Substitutions in a nanobody against a Bacillota HSP90-like ATPase domain

The surface this nanobody covered was a helical face of a histidine kinase/HSP90-like ATPase domain-containing protein from Bacillota, where exposed hydrophobic side chains lay beside charged ones. The structures and binding outcomes described here were all predicted, and no affinity was measured.

Target sequence: MNRTYKLIVDNISENISLVRLNTSFIASRLDFNIEEIEDIKVSVSEAVNYQLNISEKTEIEFLITNNEIQIDVINENLHKKEMNGTSDKFAKMILETLMDKVVFGEKKIHLSKKLKD

Starting nanobody: QVQLQESGGGLVQPGGSLRLSCAASGRLLRIFLDSWFRQAPGKEREFVATAVWNGKNKFYADSVQGRFTVSRDNAKNTVYLQMNSLKPEDTAVYYCAIIVYDPQMSRQEYWGQGTQVTVSS

A model of the two together, with the target as the first chain:
């Protein structure tokens, strides 16, 4: 059974904690363990932080399938982002460590994580 | 409150080897990753290598792949960079960095003071 959630908030650092809270709730719909839920929360935070200040809104779409969470962090201006050397390098390495799939597109960052079995 | 101390830098001939160490001390939360960066005079700081806490993931810059090896000793909270087949282009100040996530899941970055590596005849 597929479920979709959409979160739109002002694109400011103060709202990252709100994003983490909603991510935790949504990810708990699957049988991820505590460590996996923490990894998903950190990953969404990193993706939101990566694109801070290049749009007015943070827009996140979640898709929950029977064994996978897919997350799109959407920003129409992502292709215009000026690289912040070390911080952005850390973000990419963190995401690649924690998620099963990471795709940096022109207008979104796509993340997915599957249940283990 | 977290302090990083790099060591092992120095002068070495081309083709030689050095081993850098970075020891973390102070009020340590769980370290997520340890990274080495370097900065040559007049250039931007560039990524060298990363060891992730999970023991499985390591990342290397293309320019050092196959020559440098990153590792860590969890008991000592120390990360190492073994540098082999050194070239004049490897001359730089090498910086250690660690990433820690606090209980609020905010990323904290800590940087060392740097250690000079010079590869010259």

Residues are numbered sequentially along each chain, not by an antibody scheme. One part of the target surface held Phe90, Met93, Ile94, Thr97 and Leu98, and another held Arg20, Glu35, Glu38, Asp39, Lys41, Val42 and Glu46. Each mutant was made from, and compared with, the best design so far, called the incumbent. Substitutions were always in the binder.

The first mutant was Phe32Ile, in CDR1, where the ring had rested against target Ile94, Thr97 and Leu98. It was expected to be a weaker binder. Isoleucine reached only target Ile94, and new contacts from binder Leu33 to target Met93 and Ile94 apparently did not make up the loss.

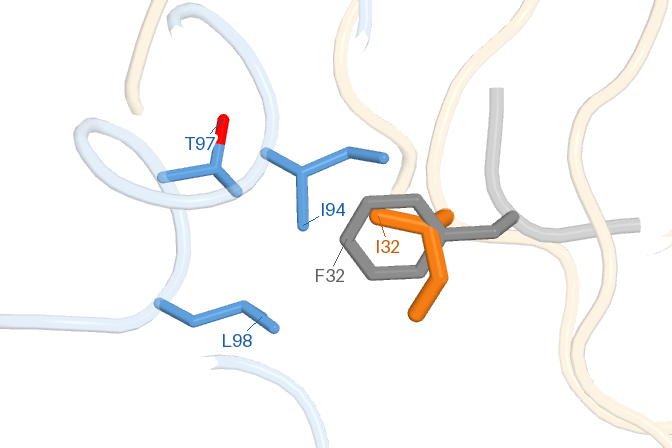
Phe32Ile near target Ile94, Thr97 and Leu98, with the old side chain gray, the new one orange and target residues blue. Throughout, dashed lines are the polar contacts of just the one model drawn; the discussion ignores those that don't recur across predictions.

Ile99Val trimmed a CDR3 side chain that lay against target Phe90. The prediction was essentially unchanged, and the incumbent stayed. Valine still met the ring, so the extra carbon seemed dispensable.

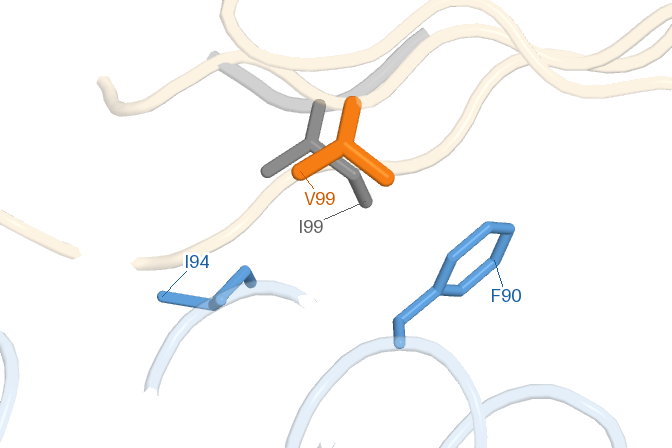
Ile99Val with target Phe90 and Ile94.

Ser35Ala/Arg107Leu changed a CDR1 serine touching target Phe90 and a CDR3 arginine that formed a salt bridge with target Glu46 and a hydrogen bond to the target Ser87 backbone. This mutant came out far behind in the prediction. No reliable pose emerged. Leucine can make neither polar interaction, a plausible cause, although the alanine may have contributed.

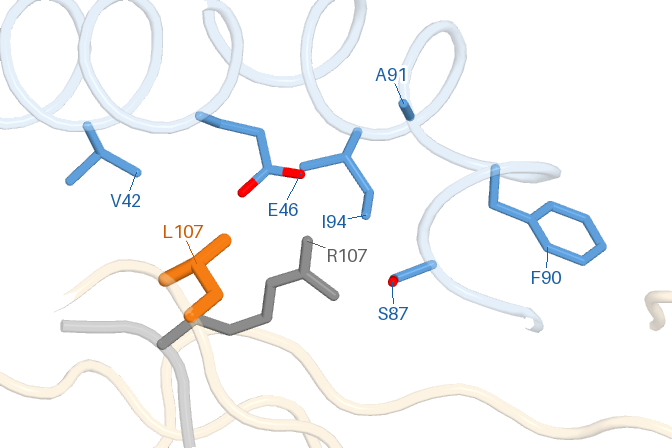
Arg107Leu among target residues including Glu46, Ser87 and Phe90.

Ser35Met/Thr50Ile enlarged the serine beside target Phe90 and a CDR2 threonine that contacted target Met93. The result was a much poorer predicted binder. Both new residues kept those partners, but binder Phe32 lost target Ile94 and Thr97, and binder Leu33 lost target Phe90. The added bulk may have displaced CDR1.

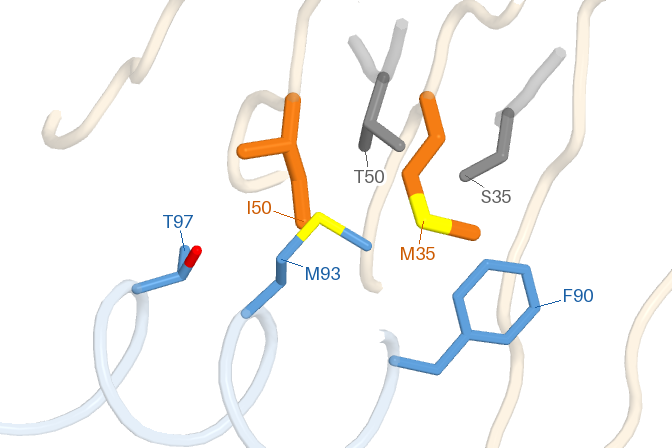
Ser35Met/Thr50Ile with target Phe90, Met93 and Thr97.

In CDR2, Asn54Glu/Phe59Tyr replaced an asparagine that grazed target Thr97 and a ring resting on target Met93. Predicted binding was much weaker. The glutamate found no lasting partner, and although tyrosine kept target Met93, contacts elsewhere with target Lys89, Ile94 and Thr97 were lost. Either the new charge or the hydroxyl could have been responsible.

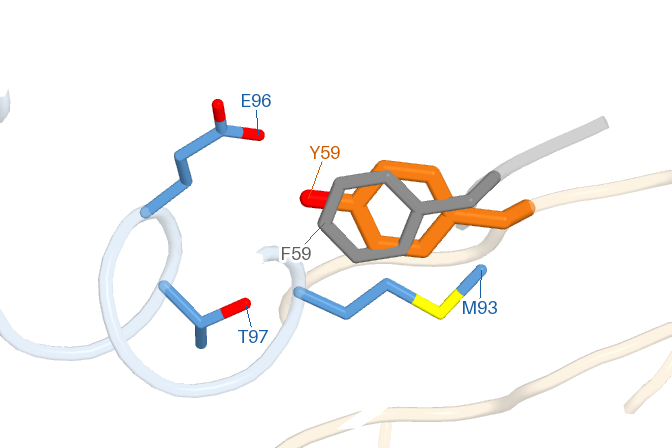
Phe59Tyr with target Met93, Glu96 and Thr97.

Val52Ser/Gln104Glu altered a CDR2 valine against target Thr97 and a CDR3 glutamine whose backbone hydrogen-bonded to target Arg20. The pair came out behind in the prediction. Both replacements only brushed their former partners, so an acid placed near the target arginine yielded no salt bridge and the hydrogen bond disappeared.

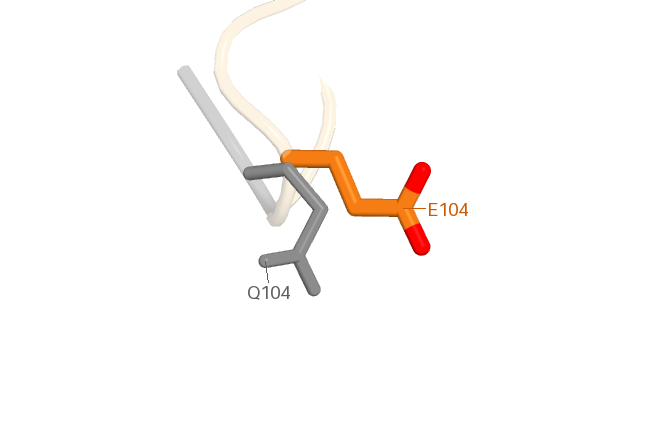
Gln104Glu, with no target residue close enough to be drawn.

Ser106Tyr put a large ring at a CDR3 position that had only skimmed target Arg20. It finished about level with the incumbent in the prediction and was not kept. Tyrosine made equally marginal contact, suggesting room for bulk but little reward for it.

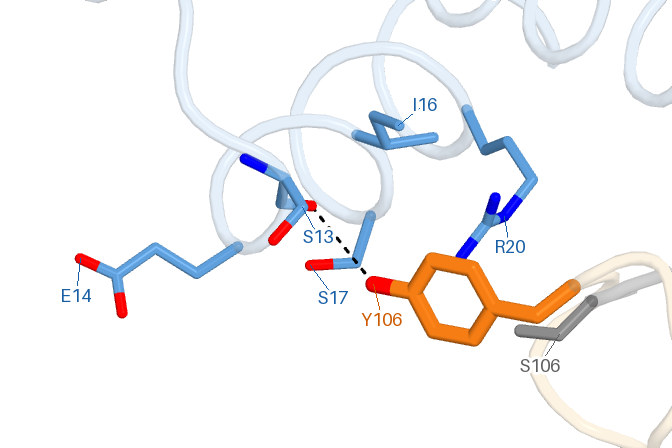
Ser106Tyr near target Ser13, Glu14, Ile16, Ser17 and Arg20.

Met105Leu/Ser106Asn changed that same serine and its neighbor, a methionine lying against target Arg20, Glu38 and Val42. The mutant was expected to be a stronger binder and became the incumbent. Leucine kept those contacts and added target Lys41, while asparagine hydrogen-bonded to target Arg20. Long charged side chains have nonpolar stems that a leucine can lean on, but either substitution could have supplied the gain.

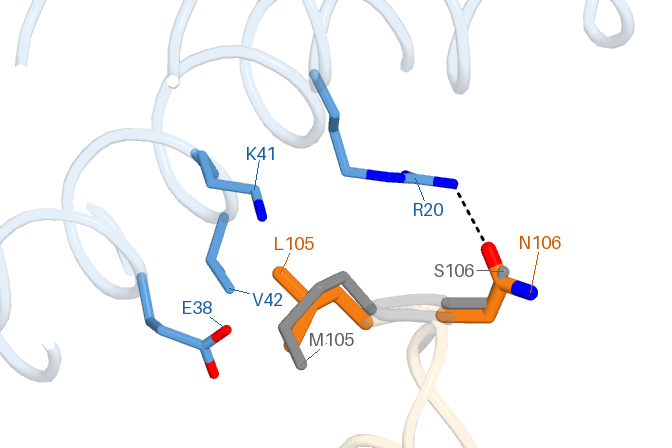
Met105Leu/Ser106Asn with target Arg20, Glu38, Lys41 and Val42.

Phe32Ile was tried on this new background, where the ring still spanned target Ile94, Thr97 and Leu98. It fell far behind in the prediction. Isoleucine again held only target Ile94. Binder Arg30 gained a salt bridge to target Asp39, but binder Tyr101 lost target Ile94 and binder Leu105 lost target Arg20 and Lys41, suggesting that the disturbance spread to CDR3.

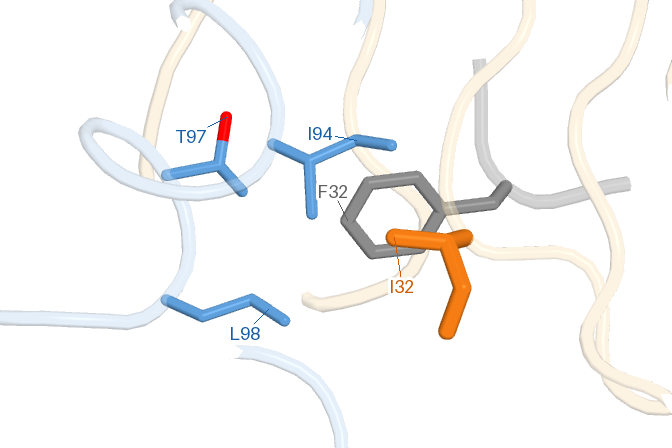
Phe32Ile with target Ile94, Thr97 and Leu98.

Phe59Gly/Leu105Arg removed a ring that now touched target Met93 and Glu96, and put a charge in place of the leucine against target Arg20, Glu38, Lys41 and Val42. A far weaker binder was predicted. The pose shifted, and neither position kept a stable contact. Glycine has no side chain to offer, and arginine may have been repelled by target Arg20 and Lys41.

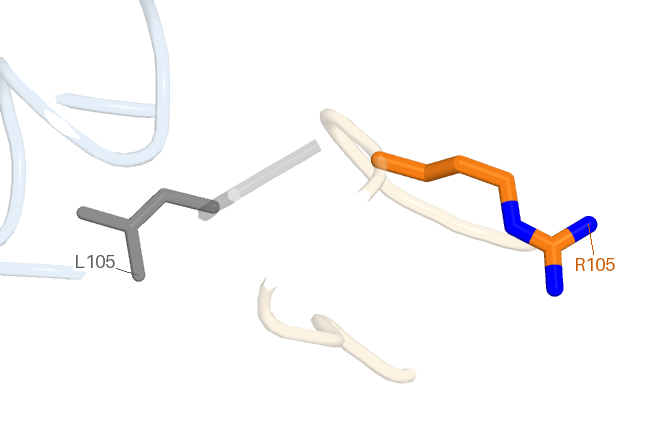
Leu105Arg, with the old binder laid onto the new pose and no target residue close enough to be drawn.

Ser35Asn/Phe59His changed the serine at target Phe90 and the ring at target Met93 and Glu96. This was a much poorer predicted binder. Asparagine still touched target Phe90, but histidine made no consistent contact, perhaps being too polar for the methionine. Binder Phe32 and Phe47 also lost contacts, despite new salt bridges from binder Arg30 to target Glu35 and Asp39.

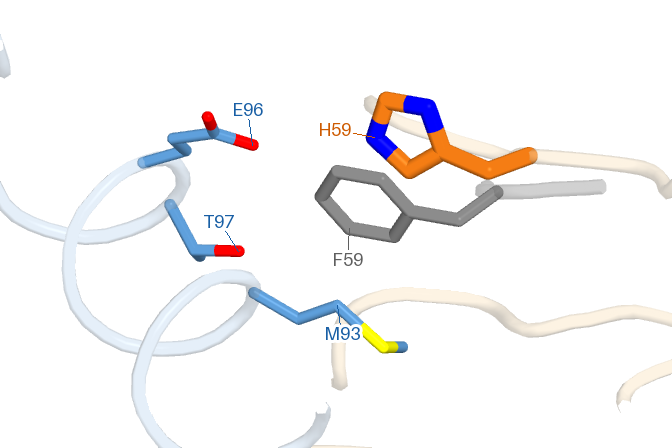
Phe59His with target Met93, Glu96 and Thr97.

Val52Leu/Glu109Thr enlarged a valine that by now hardly met target Thr97 and shortened a CDR3 glutamate lying against target Phe90. The prediction put it far behind. Leucine reached target Met93 and Thr97, but threonine lost the target ring, binder Phe47 lost target Met93, and binder Phe32 lost target Ile94 and Thr97. The leucine may have gained its contacts by crowding out others.

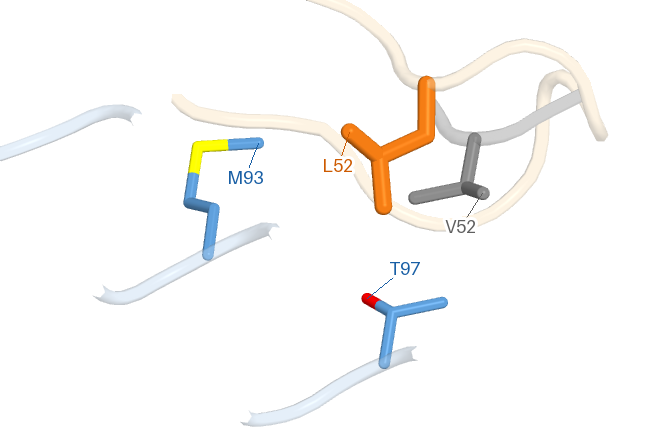
Val52Leu with target Met93 and Thr97.

Phe32Val/Tyr101Phe shrank the ring over target Ile94, Thr97 and Leu98 and removed the hydroxyl from a CDR3 tyrosine that touched target Val42 and Ile94 and hydrogen-bonded to target Glu46. It was expected to be a weaker binder. Valine retained only target Ile94. Phenylalanine lay against target Val42, Ser45 and Glu46 but could not form the hydrogen bond, so either change might explain the decline.

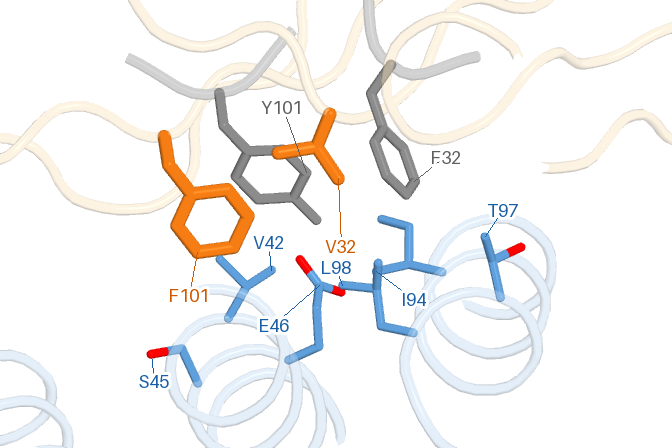
Phe32Val/Tyr101Phe with target Val42, Ser45, Glu46, Ile94, Thr97 and Leu98.

Phe32Thr placed a small polar residue where the ring had covered target Ile94, Thr97 and Leu98. Predicted binding stayed about the same, and the incumbent remained. Threonine made no lasting contact, but binder Arg30 engaged target Glu35 and formed a salt bridge with target Glu38. That may have compensated, so lost ring contacts alone could not account for the outcomes at this position.

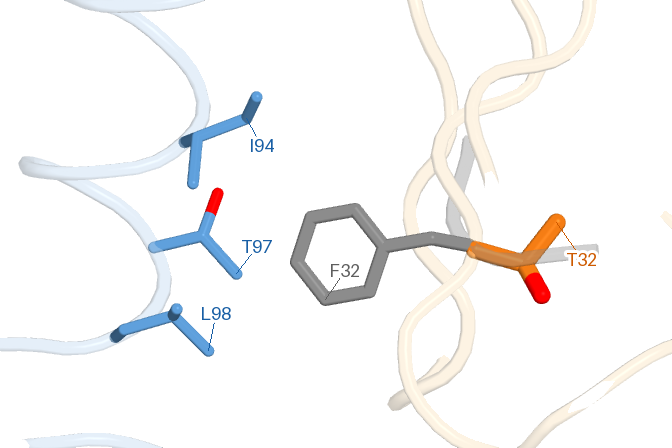
Phe32Thr with target Ile94, Thr97 and Leu98.

Asp34Met/Ile99Val combined a change at a CDR1 aspartate that had no stable target contact with the trimming of the isoleucine at target Phe90. It came out ahead in the prediction and became the incumbent. Valine kept target Phe90, methionine made no stable contact, and binder Leu33 gained target Ile94, while binder Phe32 and Ser35 lost target Thr97 and Phe90, respectively. The contacts did not explain the gain. Ile99Val alone had been neutral, hinting at an indirect effect of the methionine, but that was on a different background.

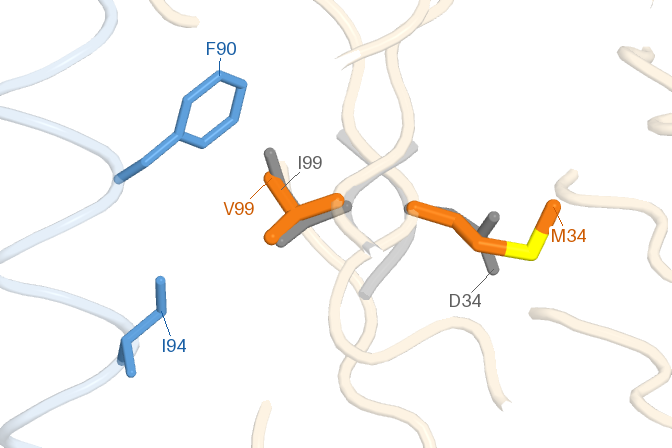
Asp34Met/Ile99Val with target Phe90 and Ile94.

Phe32Ile was then made in this incumbent, whose ring rested only on target Leu98. The mutant was expected to be a far weaker binder. Isoleucine merely brushed target Ile94, binder Tyr101 lost that residue, and binder Gln104 and Leu105 both lost target Arg20. As before, the cost seemed to extend into CDR3.

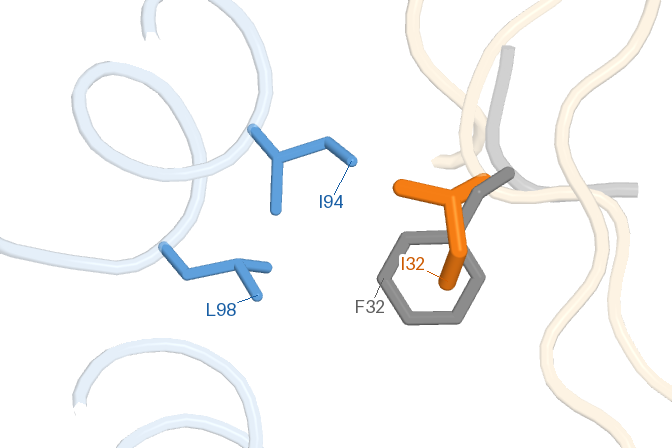
Phe32Ile with target Ile94 and Leu98.

Asn106Tyr/Glu109Trp replaced the asparagine hydrogen-bonded to target Arg20 and the glutamate against target Phe90. It trailed far behind in the prediction. Tyrosine only grazed target Arg20 and Asn49, giving up the hydrogen bond. Tryptophan touched target Phe90, but binder Val99 no longer did, possibly because the large ring rearranged the packing there.

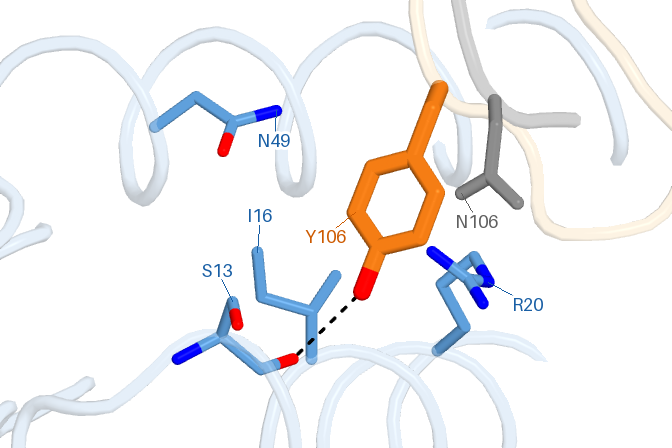
Asn106Tyr with target Ser13, Ile16, Arg20 and Asn49.

Val52Ala shortened the CDR2 valine that was in only faint contact with target Thr97. This was a better predicted binder and became the incumbent. Alanine settled against target Thr97, while binder Arg30 gained contact with target Glu35 and salt bridges to target Glu38 and Asp39. A small nonpolar side chain probably let the surfaces sit closer.

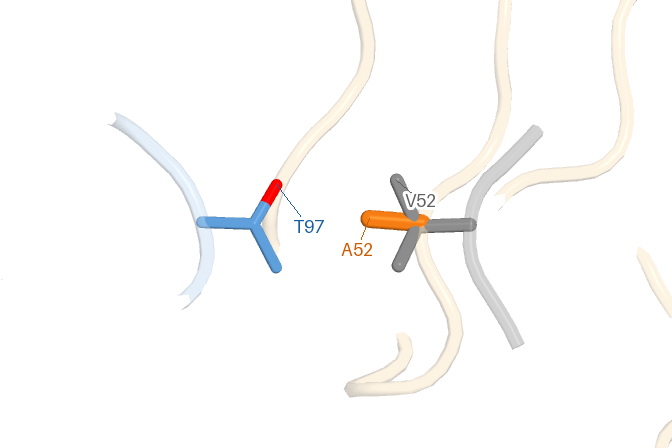
Val52Ala with target Thr97.

Leu33Gly/Leu105Met removed a CDR1 side chain touching target Phe90, Met93 and Ile94, and restored methionine in place of the leucine against target Arg20, Glu38, Lys41 and Val42. Much weaker binding was predicted. Glycine made no stable contact, and methionine kept only target Arg20. Methionine had reached further in the starting design, so the missing Leu33 side chain may have unsettled the interface, though the two effects were not separated.

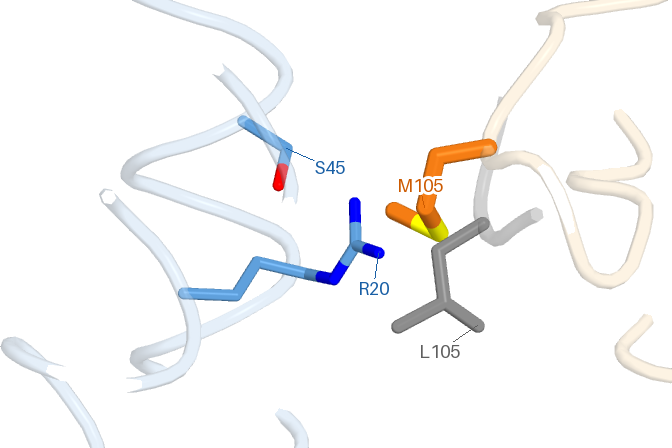
Leu105Met with target Arg20 and Ser45, the old binder laid onto the new pose.

The best design overall carried Asp34Met/Val52Ala/Ile99Val/Met105Leu/Ser106Asn. It was expected to be a far stronger binder than the starting nanobody, and its interface was predicted with confidence.

Final nanobody: QVQLQESGGGLVQPGGSLRLSCAASGRLLRIFLMSWFRQAPGKEREFVATAAWNGKNKFYADSVQGRFTVSRDNAKNTVYLQMNSLKPEDTAVYYCAIVVYDPQLNRQEYWGQGTQVTVSS

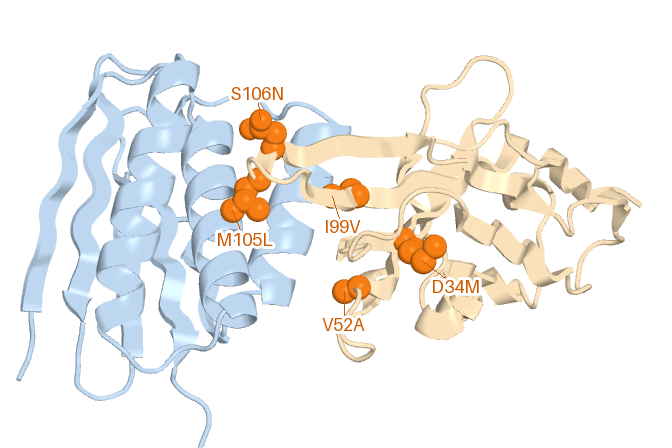
The final complex, with the target pale blue, the binder pale orange and side chains that differ from the start as orange spheres.

The predictions favored close nonpolar cover for target Phe90, Met93, Ile94 and Leu98. In the final design this came from binder Phe32, Leu33, Phe59 and Val99, with Thr50, Glu109 and the untested framework aromatics Phe37, Phe47 and Trp111. Against target Thr97, a small alanine at binder position 52 was preferred to valine, the only gain traced to a single substitution.

On the charged part of the target, the favored designs offered binder Arg107 and the Tyr101 hydroxyl to target Glu46, the binder Gln104 backbone to target Arg20, and binder Leu105 to target Val42 and the side chains around it. Binder Arg30 paired with target Glu35, Glu38 and Asp39, although such salt bridges also appeared in poorer mutants. Binder Met34 and Asn106 arrived in successful pairs but were not among the final contacts, leaving their roles uncertain.

The clearest thing to avoid was isoleucine at binder position 32, which lost on every background tried, although threonine was tolerated there. The predictions also went against mutants that replaced binder Leu33, Ser35, Phe59, Tyr101, Arg107 or Glu109, or put arginine at 105, but each of those changes came with a second substitution. Overall they favored modest changes in shape that preserved the hydrophobic cover and the polar bonds to target Glu46.